Side-chain swaps in a minibinder against a PilZ domain

A methionine on one strand of a bacterial PilZ domain-containing protein stood out in this binding site, because every helix of the starting 92-residue minibinder touched it. All structures and binding outcomes here were computed by a model that predicts and rates interfaces; none was measured.

Target sequence: MNEKRKHSRVDSIYLLNYVHLDKNDKQLMQGMGRTINVSESGIMLETHVAFGENDTVDVVVGLKEDMVTIRGKVIFTRTAESGRYQSGIQFLVIEDASLATLRRYIDAFNALSANA

Starting binder sequence: SKEEKRKKEAKERAKANAKAVAAFQKDNPGLSVEAVAELTLVFRDPTKIYDLKKNGASKEAIKARKKRYFKHFKKFLKLYEKFDKDNLSDDD

Modelled complex:
Amino acid sequence: MNEKRKHSRVDSIYLLNYVHLDKNDKQLMQGMGRTINVSESGIMLETHVAFGENDTVDVVVGLKEDMVTIRGKVIFTRTAESGRYQSGIQFLVIEDASLATLRRYIDAFNALSANA
Amino acid sequence: SKEEKRKKEAKERAKANAKAVAAFQKDNPGLSVEAVAELTLVFRDPTKIYDLKKNGASKEAIKARKKRYFKHFKKFLKLYEKFDKDNLSDDD
Repeated sequence: MNEKRKHSRVDSIYLLNYVHLDKNDKQLMQGMGRTINVSESGIMLETHVAFGENDTVDVVVGLKEDMVTIRGKVIFTRTAESGRYQSGIQFLVIEDASLATLRRYIDAFNALSANA
Repeated sequence: SKEEKRKKEAKERAKANAKAVAAFQKDNPGLSVEAVAELTLVFRDPTKIYDLKKNGASKEAIKARKKRYFKHFKKFLKLYEKFDKDNLSDDD
């Protein structure tokens, strides 16, 4: 018997594409994660795979017709419910062109989270 | 050779992408075939965009690739949102 969830796991604004990289900037894996919180300095992302501390992760932020990739470093990872993991990712250098898109994403995330 | 190295890396990325899609599908039982197809297309482009930038590709080439990525990303998110809503239980 499949159990249905009582609450939505993801509003579409919360779901982000990530690219997990090795030390040579080669892709180890991609996936989709759920944004738990986000700021100009970092993001906490919930995923079904654990990241290691100090791993490099690209977070792909897309709003409207704009898409930017923001590179970050995993500061910590902790276990969460149902075999999920939550990782704190500190953003590295953010290009000025990408910052505007990140700020819009933060505003959208905060607006939706306040109304939920 | 350079070409052999690039071909091997592309094959490894395609294999990793397929694993990532399969893992996402396993975590979301009942996700539509269309959503899985769009997610596969979404995963194709981030590494390619990174490589284009690193190799000095034109802004036009990068913009075209970003447009394609965003097109599939939007389609995937719409399909995923419908799927997620359809899996909610009645809550009282």

Binder residues F24, L39, F43, F73 and F76 surrounded that methionine, target M32, while the end of helix 3 and the tail beyond it followed the target's N-terminal loop. Each mutant was compared with the parent sequence, meaning the best design up to that point. Residues below belong to the binder unless marked as the target's.

1. A20R replaced a helix 1 alanine that lay against target Q30. Predicted affinity was lower, and alanine stayed. The arginine still touched target Q30 but found no new partner, while Y69 lost target M67 and F70 lost target K64 and E65. The larger side chain may have disturbed the seating of helix 3, at a cost that new packing by P46 and F73 did not repay.

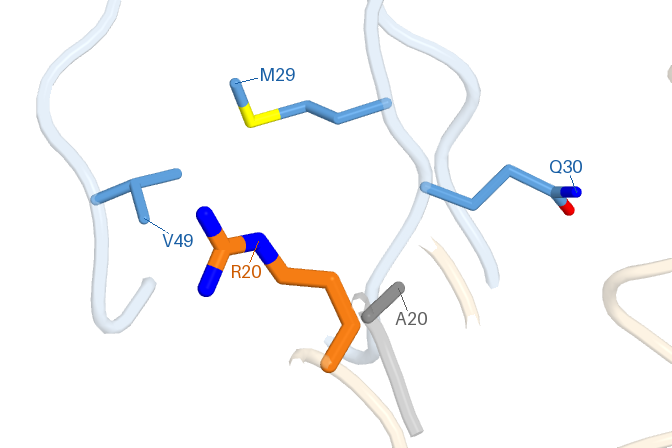
A20R beside target M29, Q30 and V49, with the old side chain in gray, the new one in orange and target residues in blue. Only one of the repeated predictions is pictured each time, with dashes for its possible hydrogen bonds; the description keeps to bonds found in a majority of the models.

2. F43Q exchanged a helix 2 phenylalanine that covered target N17, Q30, G31 and M32. The swap was predicted to improve binding, and this mutant became the parent sequence. Glutamine packed against target Q30 and hydrogen-bonded to its backbone. The binder also shifted, bringing R13 onto target Q27 and L28. An amide can satisfy a strand's exposed backbone as a phenyl ring cannot, which, together with the new placement, probably outweighed the lost packing.

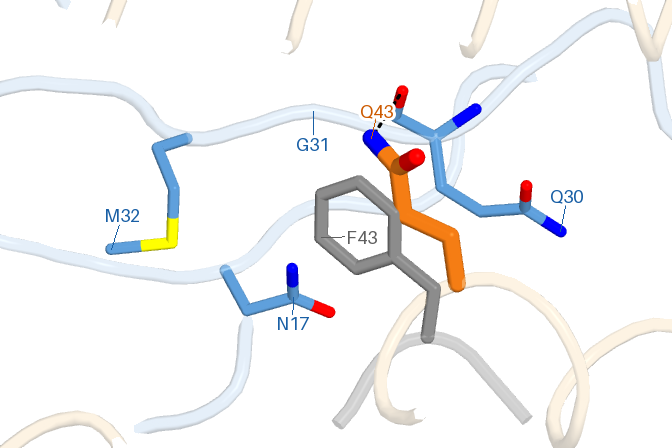
F43Q with target N17, Q30, G31 and M32.

3. D84L changed an aspartate near the end of helix 3 that touched target S8 and hydrogen-bonded to it. Predicted affinity was much lower, so the swap was dropped. Leucine rested on target V10 instead, and the distant R13 and V42 lost contacts. Nonpolar packing was apparently a poor substitute for a hydrogen bond to this loop.

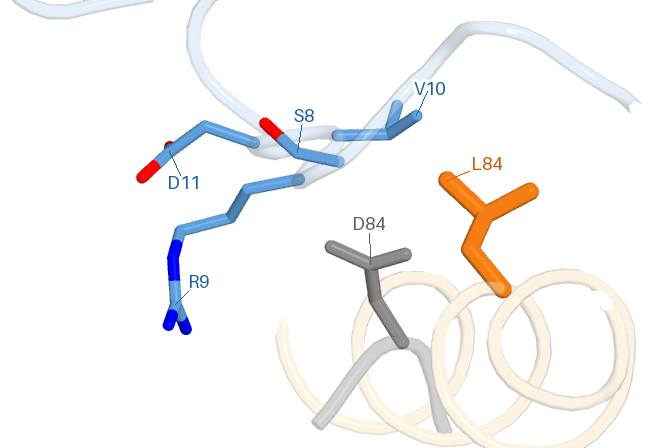
D84L with target S8, R9, V10 and D11.

4. Y80A removed a helix 3 tyrosine that lay against target S12 and L15 and hydrogen-bonded to the backbone of target V10. This was predicted to impair binding severely, and tyrosine was retained. The model could not place the mutant reliably, leaving its contacts unknown. Alanine has neither a ring nor a hydroxyl, and either loss could have mattered.

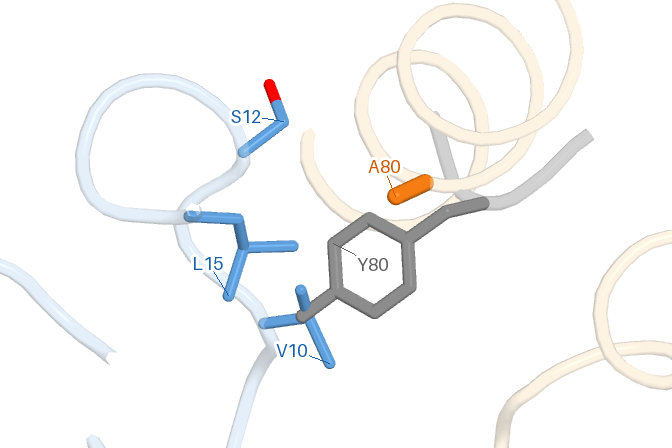
Y80A with target V10, S12 and L15.

5. Y50Q replaced a helix 2 tyrosine that spanned target V19, L21 and Q27 and hydrogen-bonded to target D58. The mutant had far lower predicted affinity and was set aside. Glutamine kept contact with target Q27 and bonded to the backbone of target D25, giving up the ring's other partners. Those losses may have contributed, or the new bond may have held the target loop in an unfavorable position.

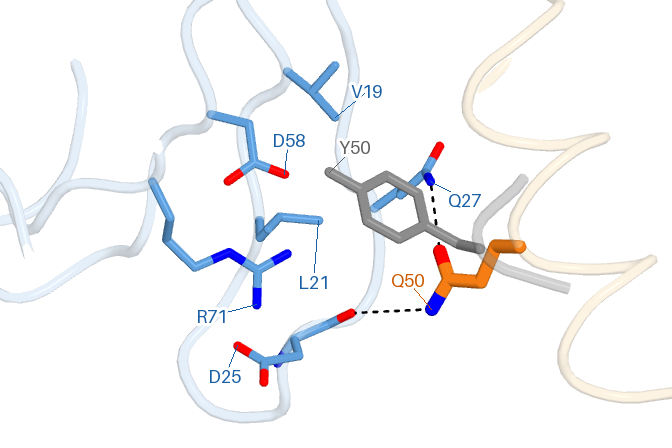
Y50Q among target V19, L21, D25, Q27 and D58.

6. L77K put lysine in place of a helix 3 leucine that only grazed target S12, L15 and M67. The swap was predicted to diminish binding and was not kept. Lysine hydrogen-bonded to the backbone of target S12 and L15, while Y50 slipped off target V19 and L21. Stripping water from a charged group is costly, and the new bonds perhaps failed to compensate in these partly nonpolar surroundings.

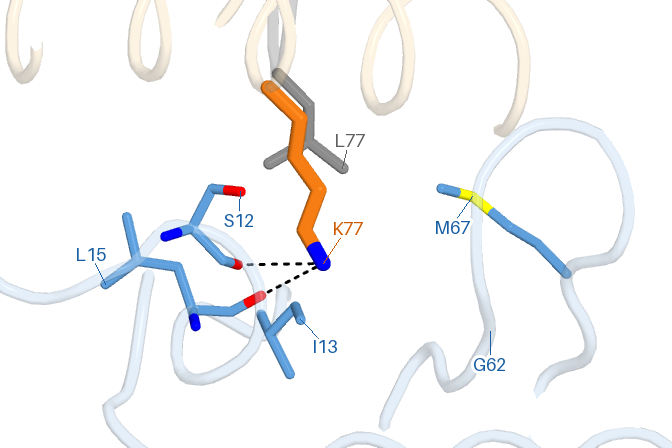
L77K near target S12, I13, L15 and M67.

7. D84M substituted methionine for the aspartate bonded to target S8. Predicted affinity was lower, and the parent sequence stood. Methionine leaned on target R9 without a hydrogen bond, and L88 lost its contact with target S8. The penalty was milder than with leucine, possibly because a flexible, unbranched chain was easier to accommodate.

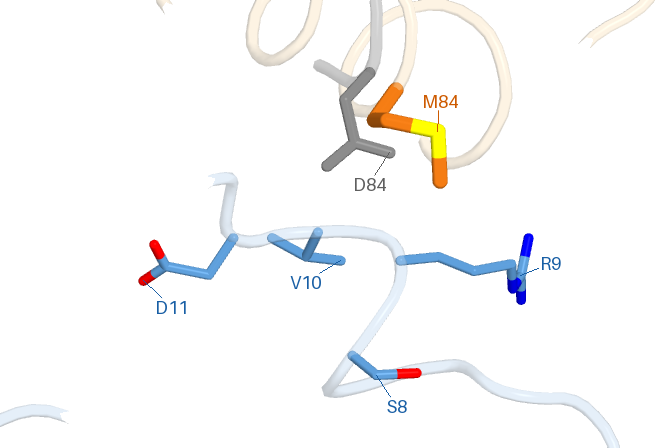
D84M alongside target S8, R9, V10 and D11.

8. Y50N exchanged the tyrosine that contacted target V19, L21, Q27 and D58 for asparagine. Predicted affinity was higher, and the swap joined F43Q in the parent sequence. Asparagine touched only target Q27, but new hydrogen bonds linked the P46 backbone to target Q27 and D84 to the backbone of target R9. The ring was therefore dispensable. Asparagine is one methylene shorter than glutamine and may have let helix 2 settle more comfortably, although the contacts did not fully explain the gap between the two amides.

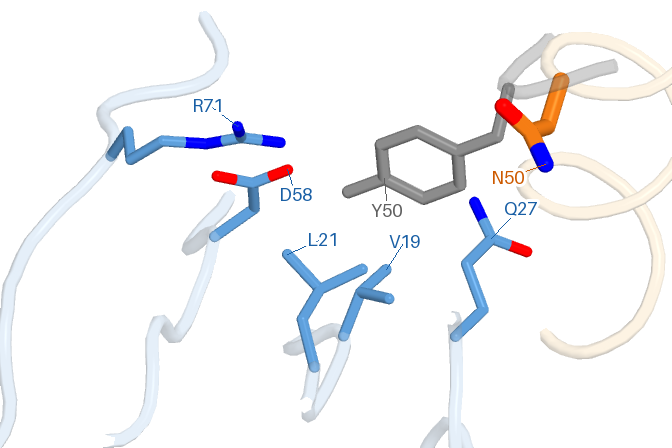
Y50N among target V19, L21, Q27 and D58.

9. N87Q lengthened an asparagine at the end of helix 3 that made only glancing contact with target R9. This was predicted to diminish binding greatly, and asparagine remained. The new residue formed a backbone-to-backbone hydrogen bond with target R5, while D84 stopped packing against target S8. Such modest changes did not account for so large an effect.

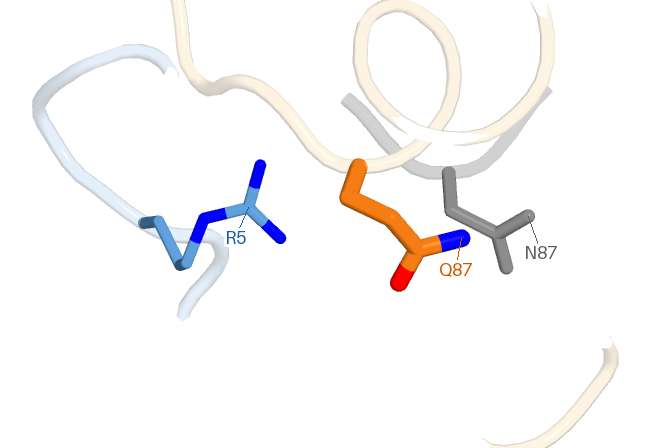
N87Q near target R5, with the old binder superimposed on the new pose.

10. Q43F restored phenylalanine where glutamine had touched target Q30 and bonded to its backbone. Predicted affinity was much lower, so glutamine was carried forward. The ring again covered target N17, Q30, G31 and M32, but the binder shifted, taking R13 off target Q27 and L28 and A16 off target M29. Together with mutant 2, this suggested that the placement allowed by glutamine was worth more than broad local packing.

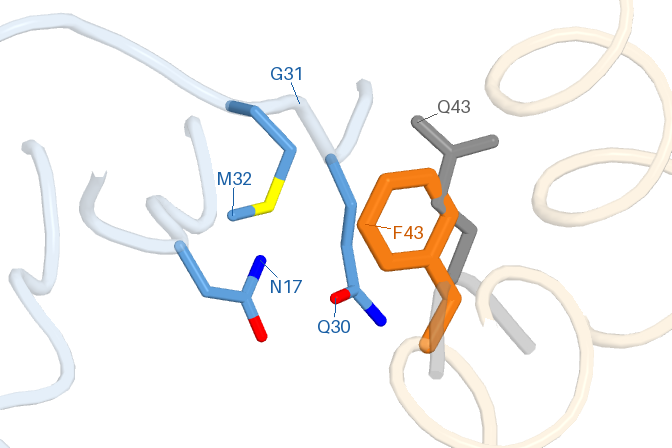
Q43F with target N17, Q30, G31 and M32.

11. Y69H altered a helix 3 tyrosine that hydrogen-bonded to target N17 and rested on target V60. The swap was predicted to impair binding heavily and was discarded. No trustworthy arrangement of the complex emerged. Histidine, being shorter and more polar, plausibly could not both reach the asparagine and cover the valine.

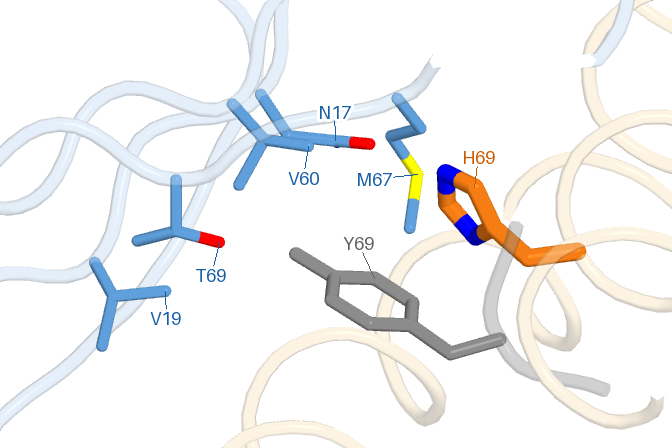
Y69H near target N17, V19, V60 and M67.

12. D84W introduced tryptophan where aspartate now bonded to both target S8 and the backbone of target R9. Predicted affinity was far lower, and aspartate was again retained. The indole lay against target H7 and V10 as the binder moved, costing N17 its bond to target Q30 and P46 its contacts with target V19 and Q27. Every hydrophobic replacement here had given up polar bonding to the loop, the likeliest shared cause.

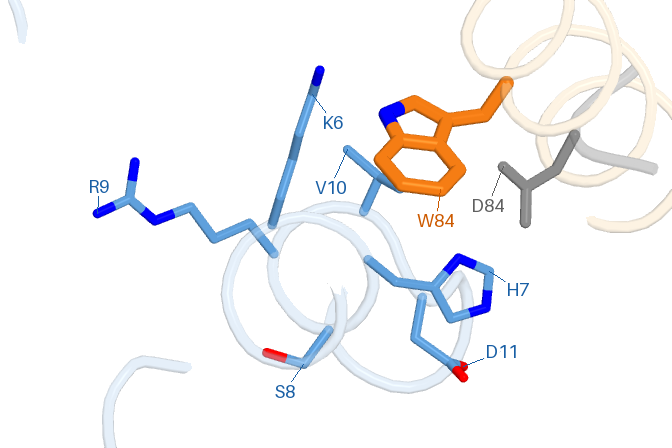
D84W beside target H7, S8, R9 and V10.

13. A23H enlarged a helix 1 alanine that sat against target H48. The change was predicted to diminish binding sharply and was not adopted. Histidine touched the same partner, but the P46 and T47 backbones lost their bonds to target Q27, and Q43 bonded to target Q30 through its own backbone instead of its side chain. The added bulk may have nudged helix 2 out of position.

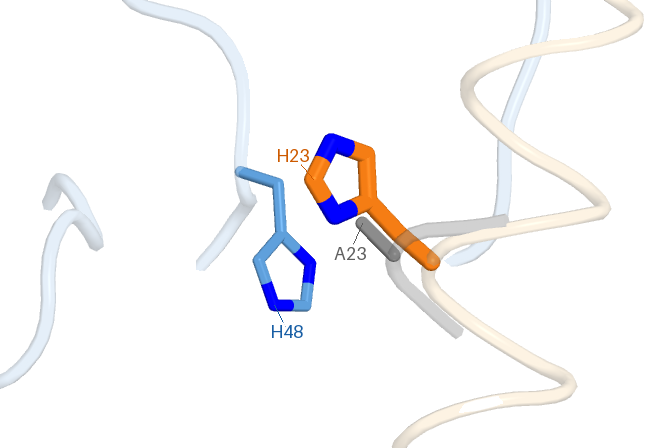
A23H next to target H48.

14. D91L replaced an aspartate in the tail that brushed target R5 and H7. Predicted affinity was essentially unchanged, and the parent sequence was kept. Leucine gained contact with target K6, while D84 lost its bond to the backbone of target R9. Either these effects cancelled or this peripheral position contributed little.

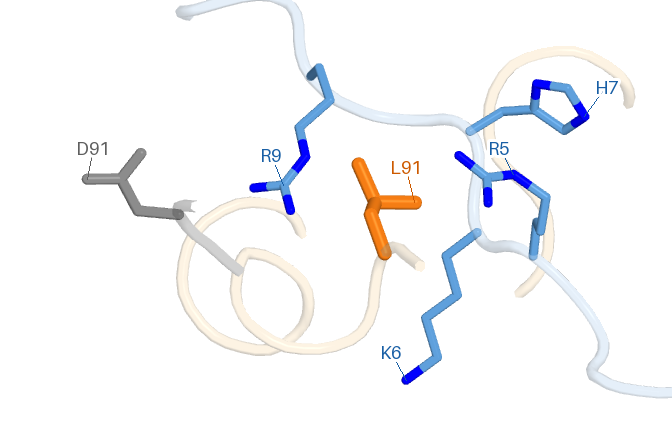
D91L near target R5, K6, H7 and R9, with the old binder overlaid on the new pose.

15. L88A trimmed a tail leucine that lay along target K6, H7 and S8. This was predicted to impair binding strongly, so leucine stayed. Alanine made no lasting contact with the target, and D84 lost both its packing against target S8 and its bond to the backbone of target R9. Leucine probably steadied the loop for its neighbor, since even polar residues offer carbon surfaces to pack against.

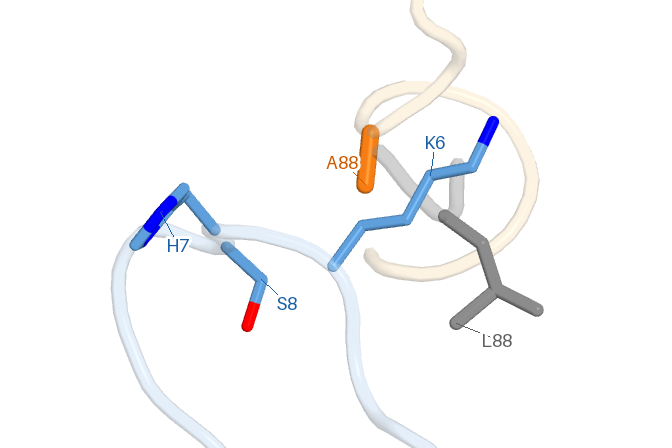
L88A with target K6, H7 and S8.

16. A16L placed leucine at a helix 1 alanine nestled against target M29. The mutant's predicted affinity was much lower, and alanine was kept. Despite its size, leucine only skimmed target L28 and M29, and no other contacts changed. A close fit suited to a methyl group was one possible reason, but the contacts left the size of the penalty unexplained.

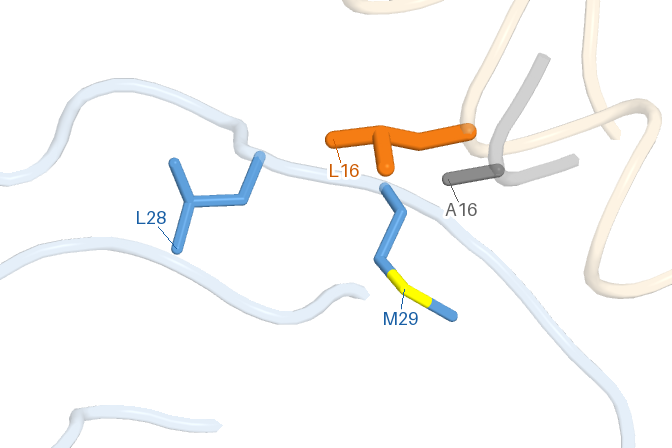
A16L beside target L28 and M29.

17. R13N shortened a helix 1 arginine that stretched over target Q27 and L28. The swap was predicted to diminish binding substantially and was rejected. Asparagine bonded to the backbone of target Q27 but lost the packing, and hydrogen bonds from N17, P46 and D84 disappeared. Arginine's long chain seemed to support the wider interface in a way that a short amide could not.

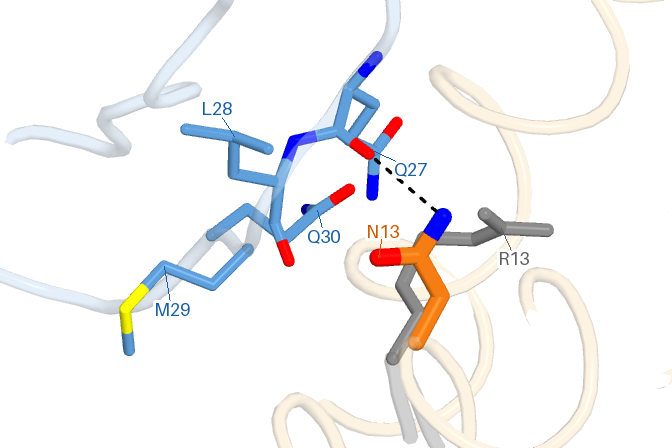
R13N with target Q27, L28, M29 and Q30.

18. F70I exchanged a helix 3 phenylalanine seated on target V60, M67 and V68. Predicted affinity was far lower, leaving the parent sequence in place. Isoleucine touched target E65 and M67 but neither valine, and R13, N17 and V42 lost contacts as well. Hydrophobicity alone appeared insufficient, as the shorter, branched side chain lacked the ring's reach across this patch.

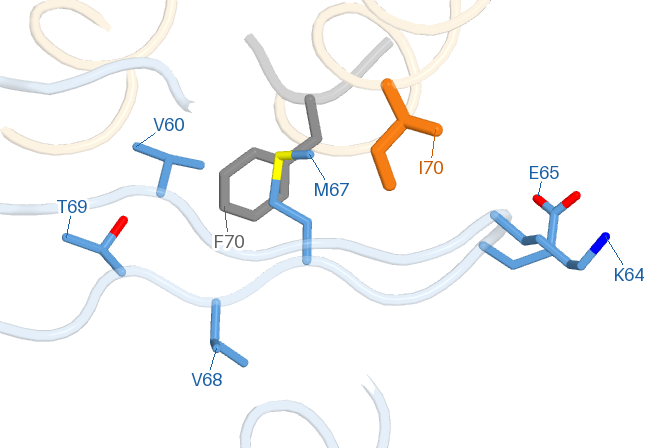
F70I among target V60, E65, M67 and V68.

The best design overall was mutant 8, carrying F43Q and Y50N. Together these swaps were predicted to boost binding greatly over the starting binder, and the interface was modelled with confidence.

Final binder sequence: SKEEKRKKEAKERAKANAKAVAAFQKDNPGLSVEAVAELTLVQRDPTKINDLKKNGASKEAIKARKKRYFKHFKKFLKLYEKFDKDNLSDDD

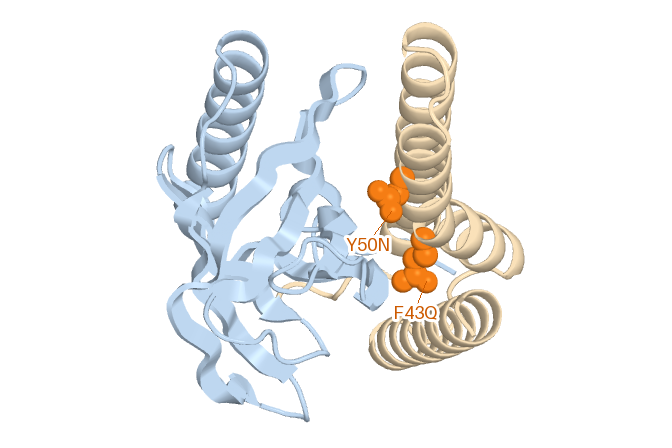
The final complex, with the target in pale blue, the binder in pale orange and the side chains that differ from the start as orange spheres.

Against this target, the predictions favored aromatic residues on helix 3: Y69 bridging target N17 and V60, F70 covering target V60, M67 and V68, and Y80 joining target V10, S12 and L15. Nonpolar F24, L39, F73 and F76 enclosed target M32, though none was varied. Helix 2 did best with particular amides, glutamine at 43 for the backbone of target Q30 and asparagine at 50 beside target Q27. The target's N-terminal loop was best served by a hydrogen-bonding aspartate at 84 and a packing leucine at 88, whereas position 91 accepted aspartate or leucine. On helix 1, the predictions preferred a long arginine at 13 and small alanines at 16, 20 and 23.

They argued against enlarging those alanines, shrinking the side chains at 13, 69, 70, 80 or 88, and placing phenylalanine at 43, lysine at 77 or a hydrophobic residue at 84. Length mattered even between close chemical relatives: at both 50 and 87, predicted affinity was far lower with glutamine than with asparagine.